User: The target is the ribosomal processing cysteine protease Prp from a Clostridiaceae bacterium.

Target sequence: MIEVRVSKWGGVCSLVVEGHAGAAPKGRDIVCAAASALVYALDGTLRAFGAVVEGGLSPGRAVIRCGDNDRVRTAFLVAAVGFAQLQASYPQFVRASFEGLSC

Starting binder: MDEDVLKAGRLLVKVILRVAESLEDLDEEEEEEIIEEAVEEIDDDEEAEIFRFVLRQAVRAIRKAYKNDDDDFLIAIG

Folding the sequences together gives this model.
Amino acid sequence: MIEVRVSKWGGVCSLVVEGHAGAAPKGRDIVCAAASALVYALDGTLRAFGAVVEGGLSPGRAVIRCGDNDRVRTAFLVAAVGFAQLQASYPQFVRASFEGLSC
Amino acid sequence: MDEDVLKAGRLLVKVILRVAESLEDLDEEEEEEIIEEAVEEIDDDEEAEIFRFVLRQAVRAIRKAYKNDDDDFLIAIG
């Protein structure tokens, strides 16, 4: 199970992703691949904006925190919708929760 | 929520899954065509630009993880 939390609190946008999907043997797990791509896409986009990105990426755990502004919030929302779509498509492998970002 | 943001998030996952499933069959030109087709669906120019950047980062990450046979693909580390 991949567990995802996307939140905004106190002017900071945060993403926390933990776990492994277990949808297929390692190296063929498309759900894990999609979750990783979403994490890297957000991280890379925020850094390209010149934002200060805090947290760390390691096997089975990703944390991304970034100060809120219009572009940062848009990038986090796009990623959040992406995780919601993964959960909708693979509900037994992905659980996502969203706090402070619903508009 | 902005309608273009909702559309972008849905397209992002669609593109990610398509690329991940077909990675060995796609070259970089085909990947760019997929990205541009998705970006054309976003009407707001500023949001389309952000989305293009997000898509390129996502596809780049998929290629690096699969082509390197990295065991940490789910939250890859350098």
């Amino acid at each position: 199970m991949i567990e995802v939390r996307v939140s905004k609190w106190g002017g900071v946008c945060s993403l926390v992703v933990e776990g492994h999907a277990g949808a297929a043997p390692k190296g063929r797990d498309i759900v894990c691949a999609a979750a990783s791509a979403l994490v890297y896409a957000l991280d890379g986009t925020l850094r390209a904006f010149g934002a200060v990105v805090e947290g760390g990426l390691s096997p089975g755990r990703a944390v991304i925190r970034c100060g809120d502004n219009d572009r940062v919030r848009t990038a986090f929302l796009v990623a959040a919708v992406g995780f919601a779509q993964l959960q909708a498509s693979y509900p037994q492998f992905v659980r996502a929760s969203f706090e402070g970002l619903s508009c | 929520m902005d309608e273009d943001v909702l559309k972008a998030g849905r397209l992002l996952v669609k593109v990610i899954l398509r690329v991940a499933e077909s990675l060995e069959d796609l070259d970089e030109e085909e990947e760019e065509e997929i990205i541009e087709e998705a970006v054309e669906e976003i009407d707001d120019d500023e949001e389309a630009e952000i989305f293009r950047f997000v898509l390129r980062q996502a596809v780049r990450a998929i290629r690096k993880a699969y082509k390197n046979d990295d065991d940490d693909f789910l939250i890859a580390i350098g």

Reply: All structures and outcomes discussed here are computed predictions, plausible but not confirmed by experiment.

User: Round 1 is A61M, in the binder's third helix, where alanine rests against target Y40. What happens?

Reply: Predicted binding is reduced, so the starting design remains the current lead. Methionine still meets Y40, and the binder's G78 backbone gains a hydrogen bond to target H20. The contacts don't explain the decline, though a long side chain may fit poorly beside the tyrosine ring.

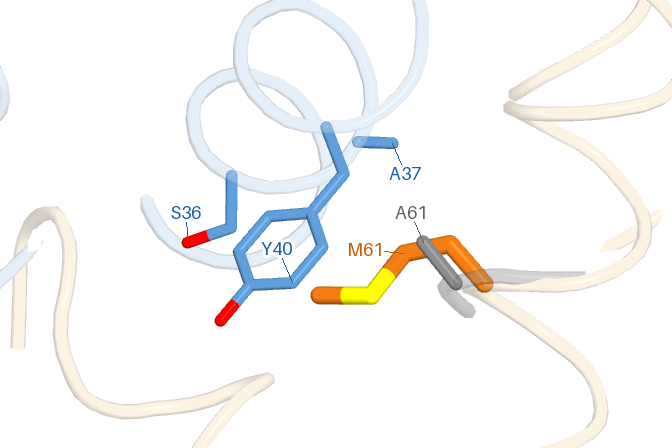
A61M near target S36, A37 and Y40, with the old side chain gray, the new one orange and target residues blue. Here and below, any dashes link polar atoms that lie close in one sampled model; the text follows the consensus of the predictions, so the two can differ.

User: Binder V5, in the first helix, lies against target L77 and V78. How does V5M fare?

Reply: The modelled interface deteriorates, and valine stays. Methionine keeps V78 but trades L77 for target T74. This nonpolar patch may prefer a compact, branched side chain to a flexible one.

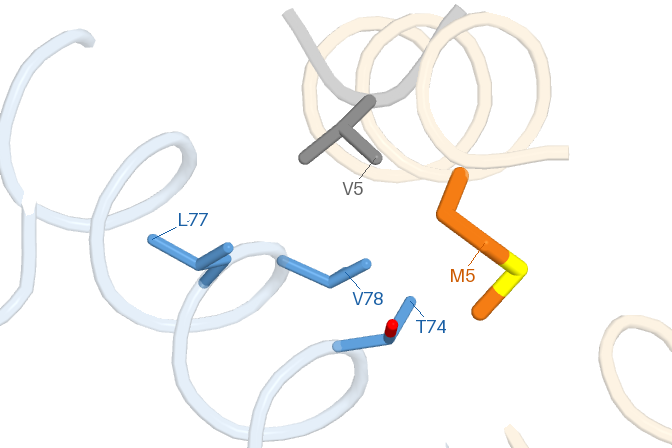
V5M beside target T74, L77 and V78.

User: What about Q57N in the third helix, where glutamine contacts target A41 and G44?

Reply: Predicted binding is improved, making this the current lead. Asparagine touches the same residues, while binder D72 picks up target K26. A shorter amide plausibly sits more easily against the shallow surface formed by alanine and glycine.

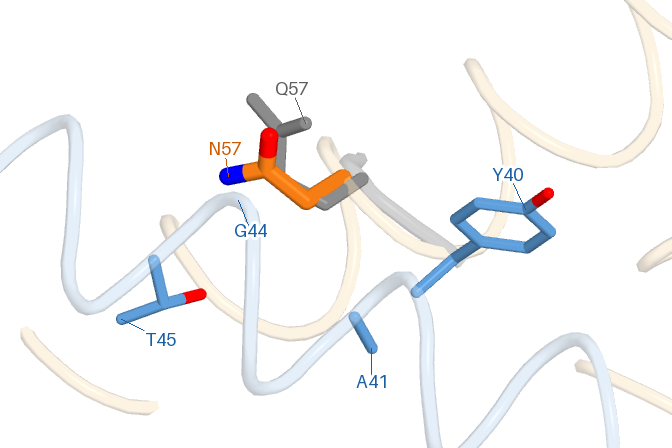
Q57N with target Y40, A41, G44 and T45.

User: Round 4 returns to the valine touching target L77 and V78. What does V5E do?

Reply: It is predicted to destabilize the complex severely and is discarded. Glutamate retains only L77. The hydrogen bond from binder F53's backbone to target T45 disappears, as does the D72 contact, although binder L17 and A20 gain target Y90 and I30, respectively. Placing a charge against a hydrophobic patch is the likely cost.

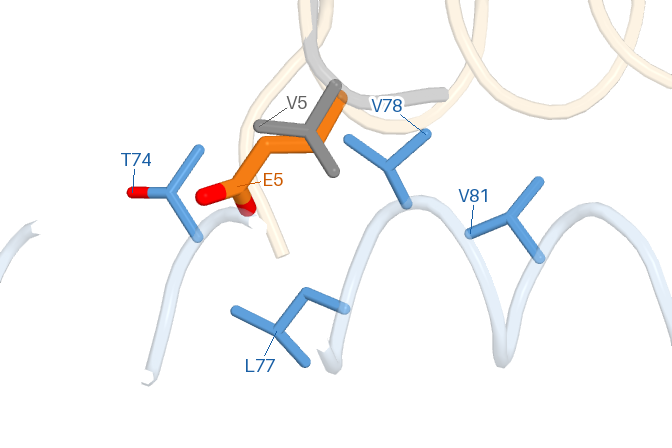
V5E among target T74, L77, V78 and V81.

User: And V5I, against that same pair?

Reply: Predicted binding is essentially unchanged, so V5 remains. Isoleucine holds target L77 and V78 and adds T74. Methionine and glutamate each let go of one of the pair, which suggests that covering both with a branched hydrocarbon is what counts.

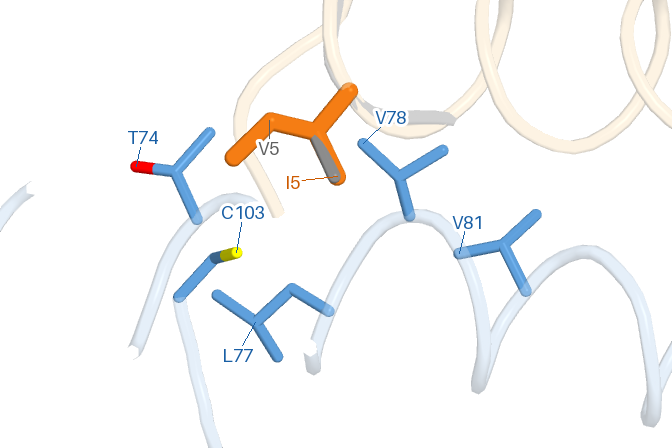
V5I with target T74, L77, V78, V81 and C103.

User: Binder V54, in the third helix, touches target T45 and hydrogen-bonds to it through the backbone. What comes of V54L?

Reply: The modelled interface improves, and V54L joins Q57N in the current lead. Leucine preserves both T45 interactions and extends to target A41 and V78. Binder N57 also gains a hydrogen bond to T45, while D72 leaves target K26. The longer side chain probably fills space between two target helices that valine cannot span.

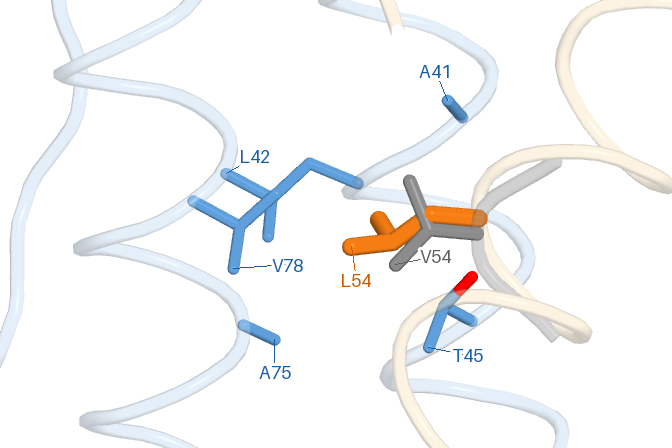
V54L among target A41, L42, T45, A75 and V78.

User: Round 7 is L6R+F53L+A76L. In the first helix, L6 contacts target V81. In the third, F53 lies against target T45, A48 and F49, with a backbone hydrogen bond to T45. In the fourth, A76 just grazes target Y40, S58 and G60. What is the result?

Reply: The combination is predicted to stabilize the complex, and all three enter the current lead. R6 only brushes V81, and L53 keeps the phenylalanine's partners. L76 settles against target Y40, L57 and S58 and forms a backbone-to-backbone hydrogen bond with G60. That firmer seat is a plausible source of the gain, but no substitution here is tested alone.

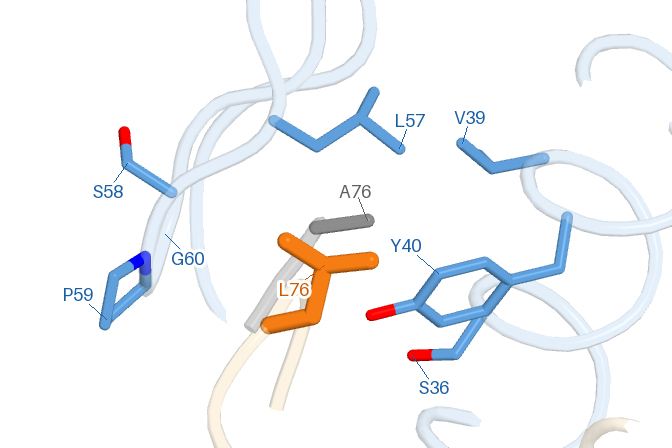
A76L with target S36, V39, Y40, L57, S58, P59 and G60.

User: How about L12I+N57M+I75L? Binder L12, in the first helix, touches target L38. N57 meets target A41 and G44 and bonds to T45, and fourth-helix I75 pairs its backbone with that of target G60.

Reply: Predicted binding is about the same, and the current lead stands. I12 and M57 keep the nonpolar contacts, but binder positions 53 and 57 lose their hydrogen bonds to T45. L75 loses its backbone pairing and only skims target K26, P59 and G60. Binder L54 gains target A75, while V13 loses target L38. Those hydrogen bonds may be dispensable, or their loss may be offset.

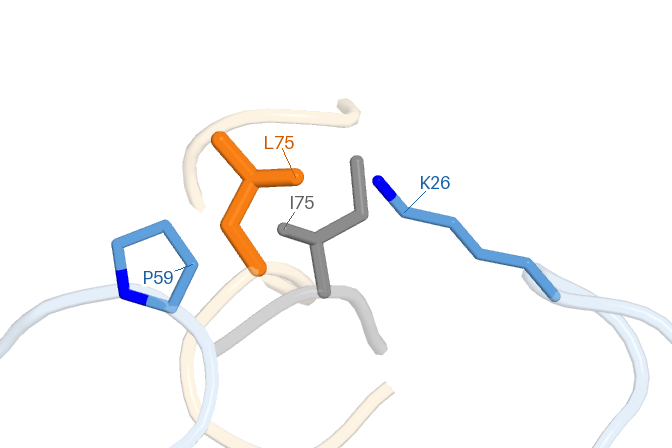
I75L near target K26 and P59.

User: Round 9 is R10F+E21Q+E46R. In the first helix, R10 lightly touches target V81 and Q85, and E21 leans on target I30. Third-helix E46 grazes target R71. Does anything shift?

Reply: The modelled interface holds level, so none is kept. F10 rests on Q85, Q21 stays on I30, and R46 finds no lasting partner. The original charges probably contribute little.

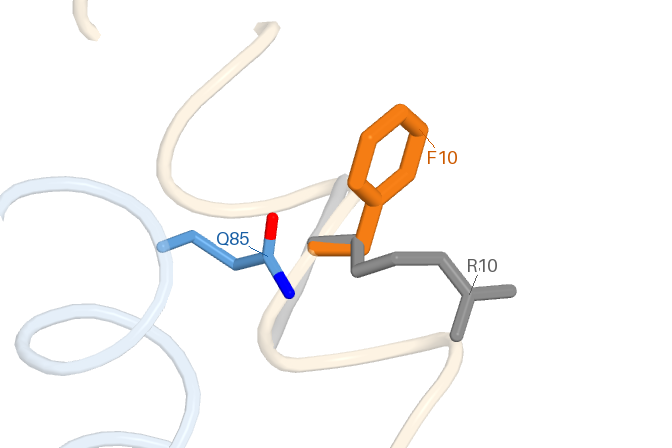
R10F beside target Q85.

User: What of L74V+I75M+I77F, at the binder's C-terminal end? L74 touches target A33, and I75 has its backbone bond to target G60. Loop residue I77 contacts target I2, V17 and A35, with a backbone hydrogen bond to S36.

Reply: Predicted binding is effectively unchanged, as is the current lead. F77 keeps I2, V17 and A35, also lies against target G19, S36, V39, G60 and A62, and bonds its backbone to target A21 instead. V74's backbone bonds to target Y40, M75 moves to target C32 and A33, and L76 adds S36. This end seems able to rearrange without net benefit.

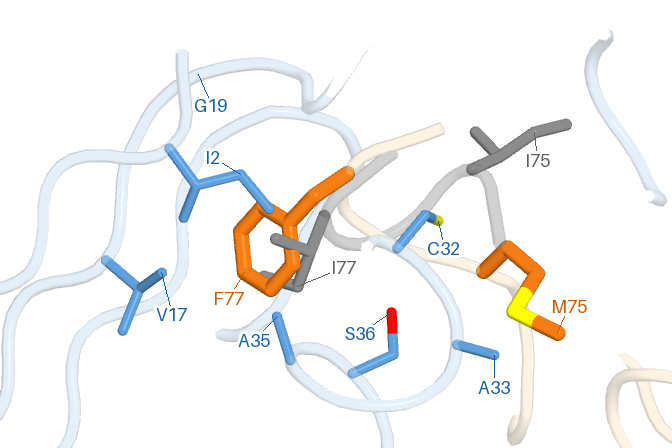
I77F+I75M with target I2, V17, G19, C32, A33, A35 and S36.

User: Round 11 repeats V5I on the newer current lead, where valine still meets target L77 and V78. What happens in this setting?

Reply: Again predicted binding hardly moves, and valine is retained. Isoleucine adds target T74, and binder L76 gains target S36. The extra carbon appears to be tolerated but unnecessary.

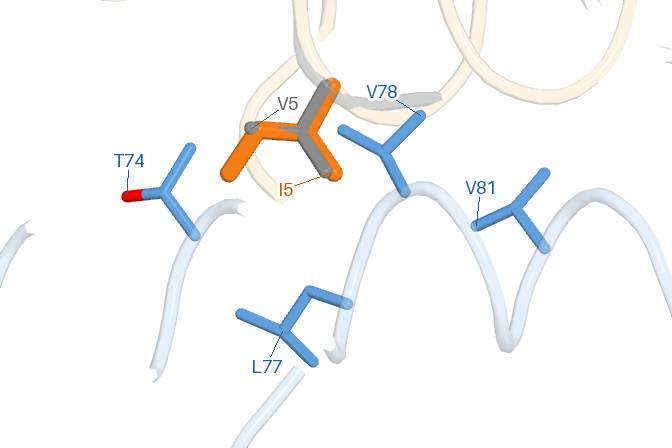
V5I near target T74, L77, V78 and V81.

User: Next is G9N+A20E+G78A. In the first helix, G9 sits just within reach of target V78, V81 and G82, and A20 brushes target I30. The terminal G78 bonds through its backbone to target H20. How does it go?

Reply: The modelled interface deteriorates sharply, and the set is dropped. The binder cannot be placed reliably, so there are no new contacts to interpret. Asparagine may crowd the target helix, or glutamate may sit badly beside I30, but the cause is not isolated.

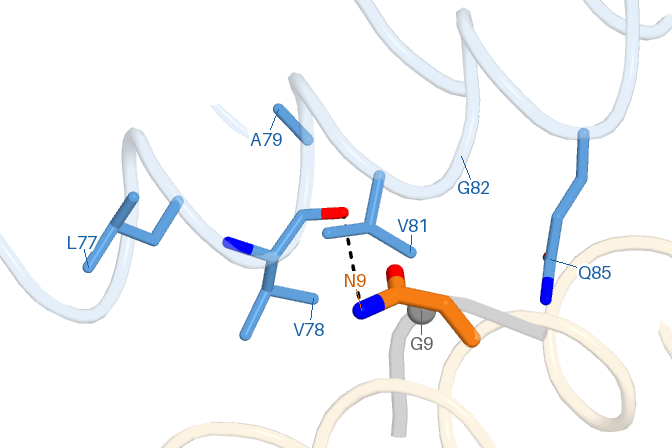
G9N with target L77, V78, A79, V81, G82 and Q85.

User: Binder D2, in the N-terminal loop, has no consistent partner on the target. What does D2S do?

Reply: It leaves predicted binding much as it was and is not adopted. Serine is equally unengaged, which probably explains the indifference. Elsewhere, binder L74 gains a backbone hydrogen bond to target S36, and binder M1 loses target C103.

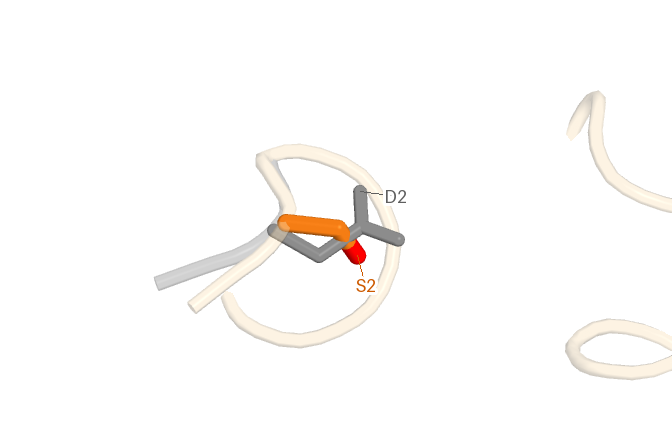
D2S, with no target residue near enough to draw.

User: Round 14 is E21D+A58H+I75V. E21 contacts target I30, third-helix A58 lightly touches target A37 and A41, and I75 pairs with the backbone of target G60. What is predicted?

Reply: Together they are predicted to destabilize the complex greatly, so the current lead is retained. No trustworthy bound arrangement emerges. Histidine might be too bulky where alanine faces the target helix, although either of the other substitutions could contribute.

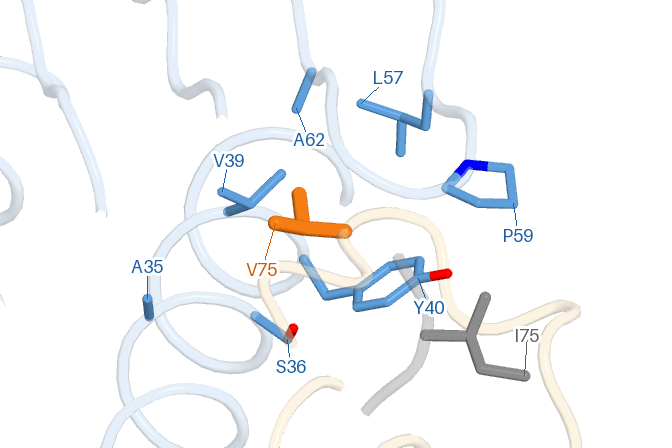
I75V, overlaid on the earlier design's pose, with target A35, S36, V39, Y40, L57, P59 and A62.

User: What about I77F alone, replacing the isoleucine that contacts target I2, V17 and A35 and bonds to S36?

Reply: The modelled interface is neither better nor worse, and I77 stays. The ring keeps those nonpolar partners and also touches target S36, V39, G60 and A62. Its backbone bond switches to target A21, and binder L76 gains S36. The pocket seems roomy enough for an aromatic ring, yet adequately filled by isoleucine.

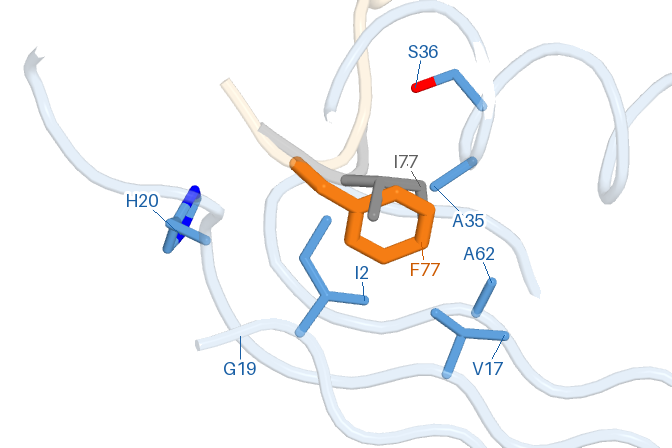
I77F among target I2, V17, G19, H20, A35, S36 and A62.

User: Round 16 is A58Y, at the alanine that grazes target A37 and A41. How does that fare?

Reply: Predicted binding is greatly reduced, and alanine is kept. Tyrosine presses against A37, while binder I62 loses its own contact there. A large ring probably wedges the helices apart, which would also fit the result of the round containing A58H.

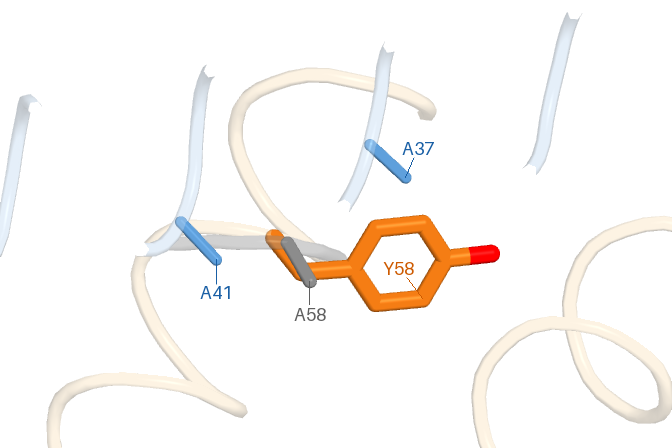
A58Y beside target A37 and A41.

User: Binder A8, in the first helix, touches target V78. What follows from A8M?

Reply: There is no real change in predicted binding, so it isn't carried forward. Methionine meets V78 and nothing new, suggesting that its extra length goes unused.

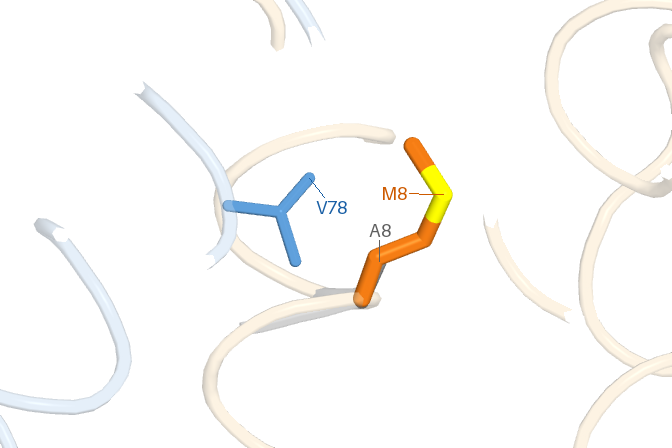
A8M next to target V78.

User: And G78N, at the terminal glycine whose backbone bonds to target H20?

Reply: The complex is predicted to be about as stable as before, and glycine remains. Asparagine both hydrogen-bonds to H20 and lies against it. At a presumably mobile chain end, that extra contact may be worth little.

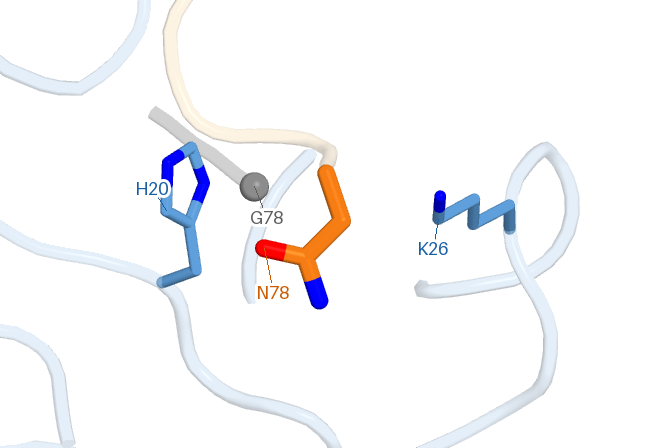
G78N with target H20 and K26, the old binder overlaid on the new pose.

User: Round 19 is L17Y+F73T+L76I. First-helix L17 touches target I30, and fourth-helix F73 touches target Y40. L76 contacts target Y40, L57 and S58 and pairs with G60's backbone. What happens?

Reply: Predicted binding is roughly unchanged, so the current lead stands. Y17 adds target L86, T73 trades its packing for a backbone hydrogen bond to Y40, and I76 keeps only the G60 bond. Binder V13 loses target Q85. Gains and losses may cancel, or L76's side-chain contacts may matter less than its backbone bond.

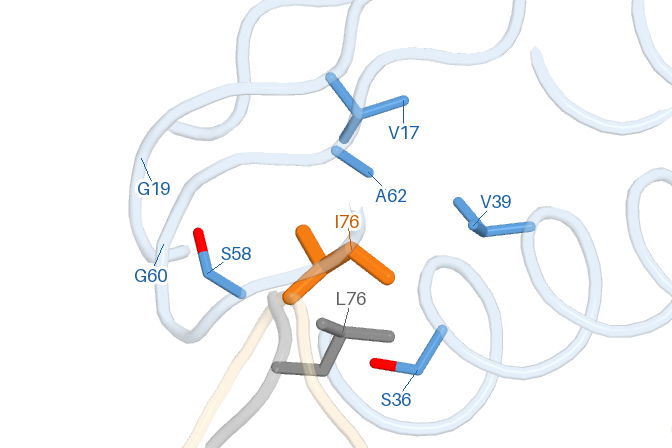
L76I among target V17, G19, S36, V39, S58, G60 and A62.

User: Which design comes out best overall?

Reply: The one carrying L6R+F53L+V54L+Q57N+A76L. Its predicted binding is greatly improved over the start, and its interface is modelled with confidence.

Final binder: MDEDVRKAGRLLVKVILRVAESLEDLDEEEEEEIIEEAVEEIDDDEEAEIFRLLLRNAVRAIRKAYKNDDDDFLILIG

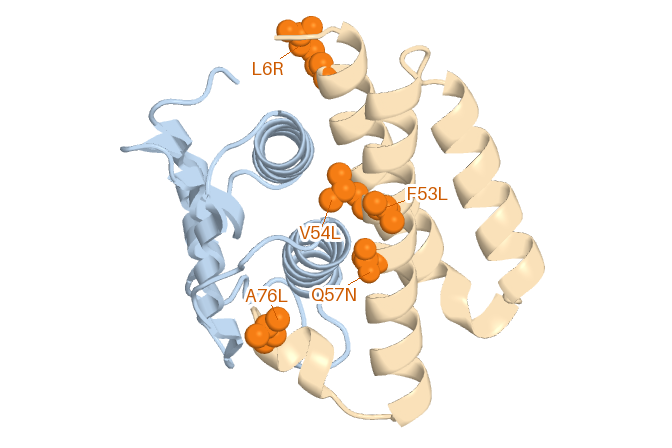
The whole final complex, with the target pale blue, the binder pale orange and the substituted side chains as orange spheres.

User: So what does this target want from a binder?

Reply: The predictions favor a largely hydrophobic face with carefully sized side chains. On the binder's first helix, position 5 suits valine or isoleucine against target L77 and V78. Binder L12, V13 and I16 gather around target L38, and L17 covers target I30.

On the third helix, the clearest individual gains come from leucine at 54, bridging target A41, T45 and V78, and asparagine rather than glutamine at 57. Binder I50 and L53 cover target F49, while positions 58 and 61 do best as alanine among the residues tried.

At the C-terminal end, the favored design has leucine at 76 beside target Y40, a sizeable nonpolar residue at 77 reaching target I2 and V17, and backbone hydrogen bonds to target G60. This stretch tolerates several alternatives, and added contacts alone bring no predicted gain.

The predictions argue against glutamate or methionine at binder position 5, bulk at 58 or 61, and the combinations G9N+A20E+G78A and E21D+A58H+I75V. Larger side chains appear to help only where there is space to fill, and small ones are favored where the helices already sit close.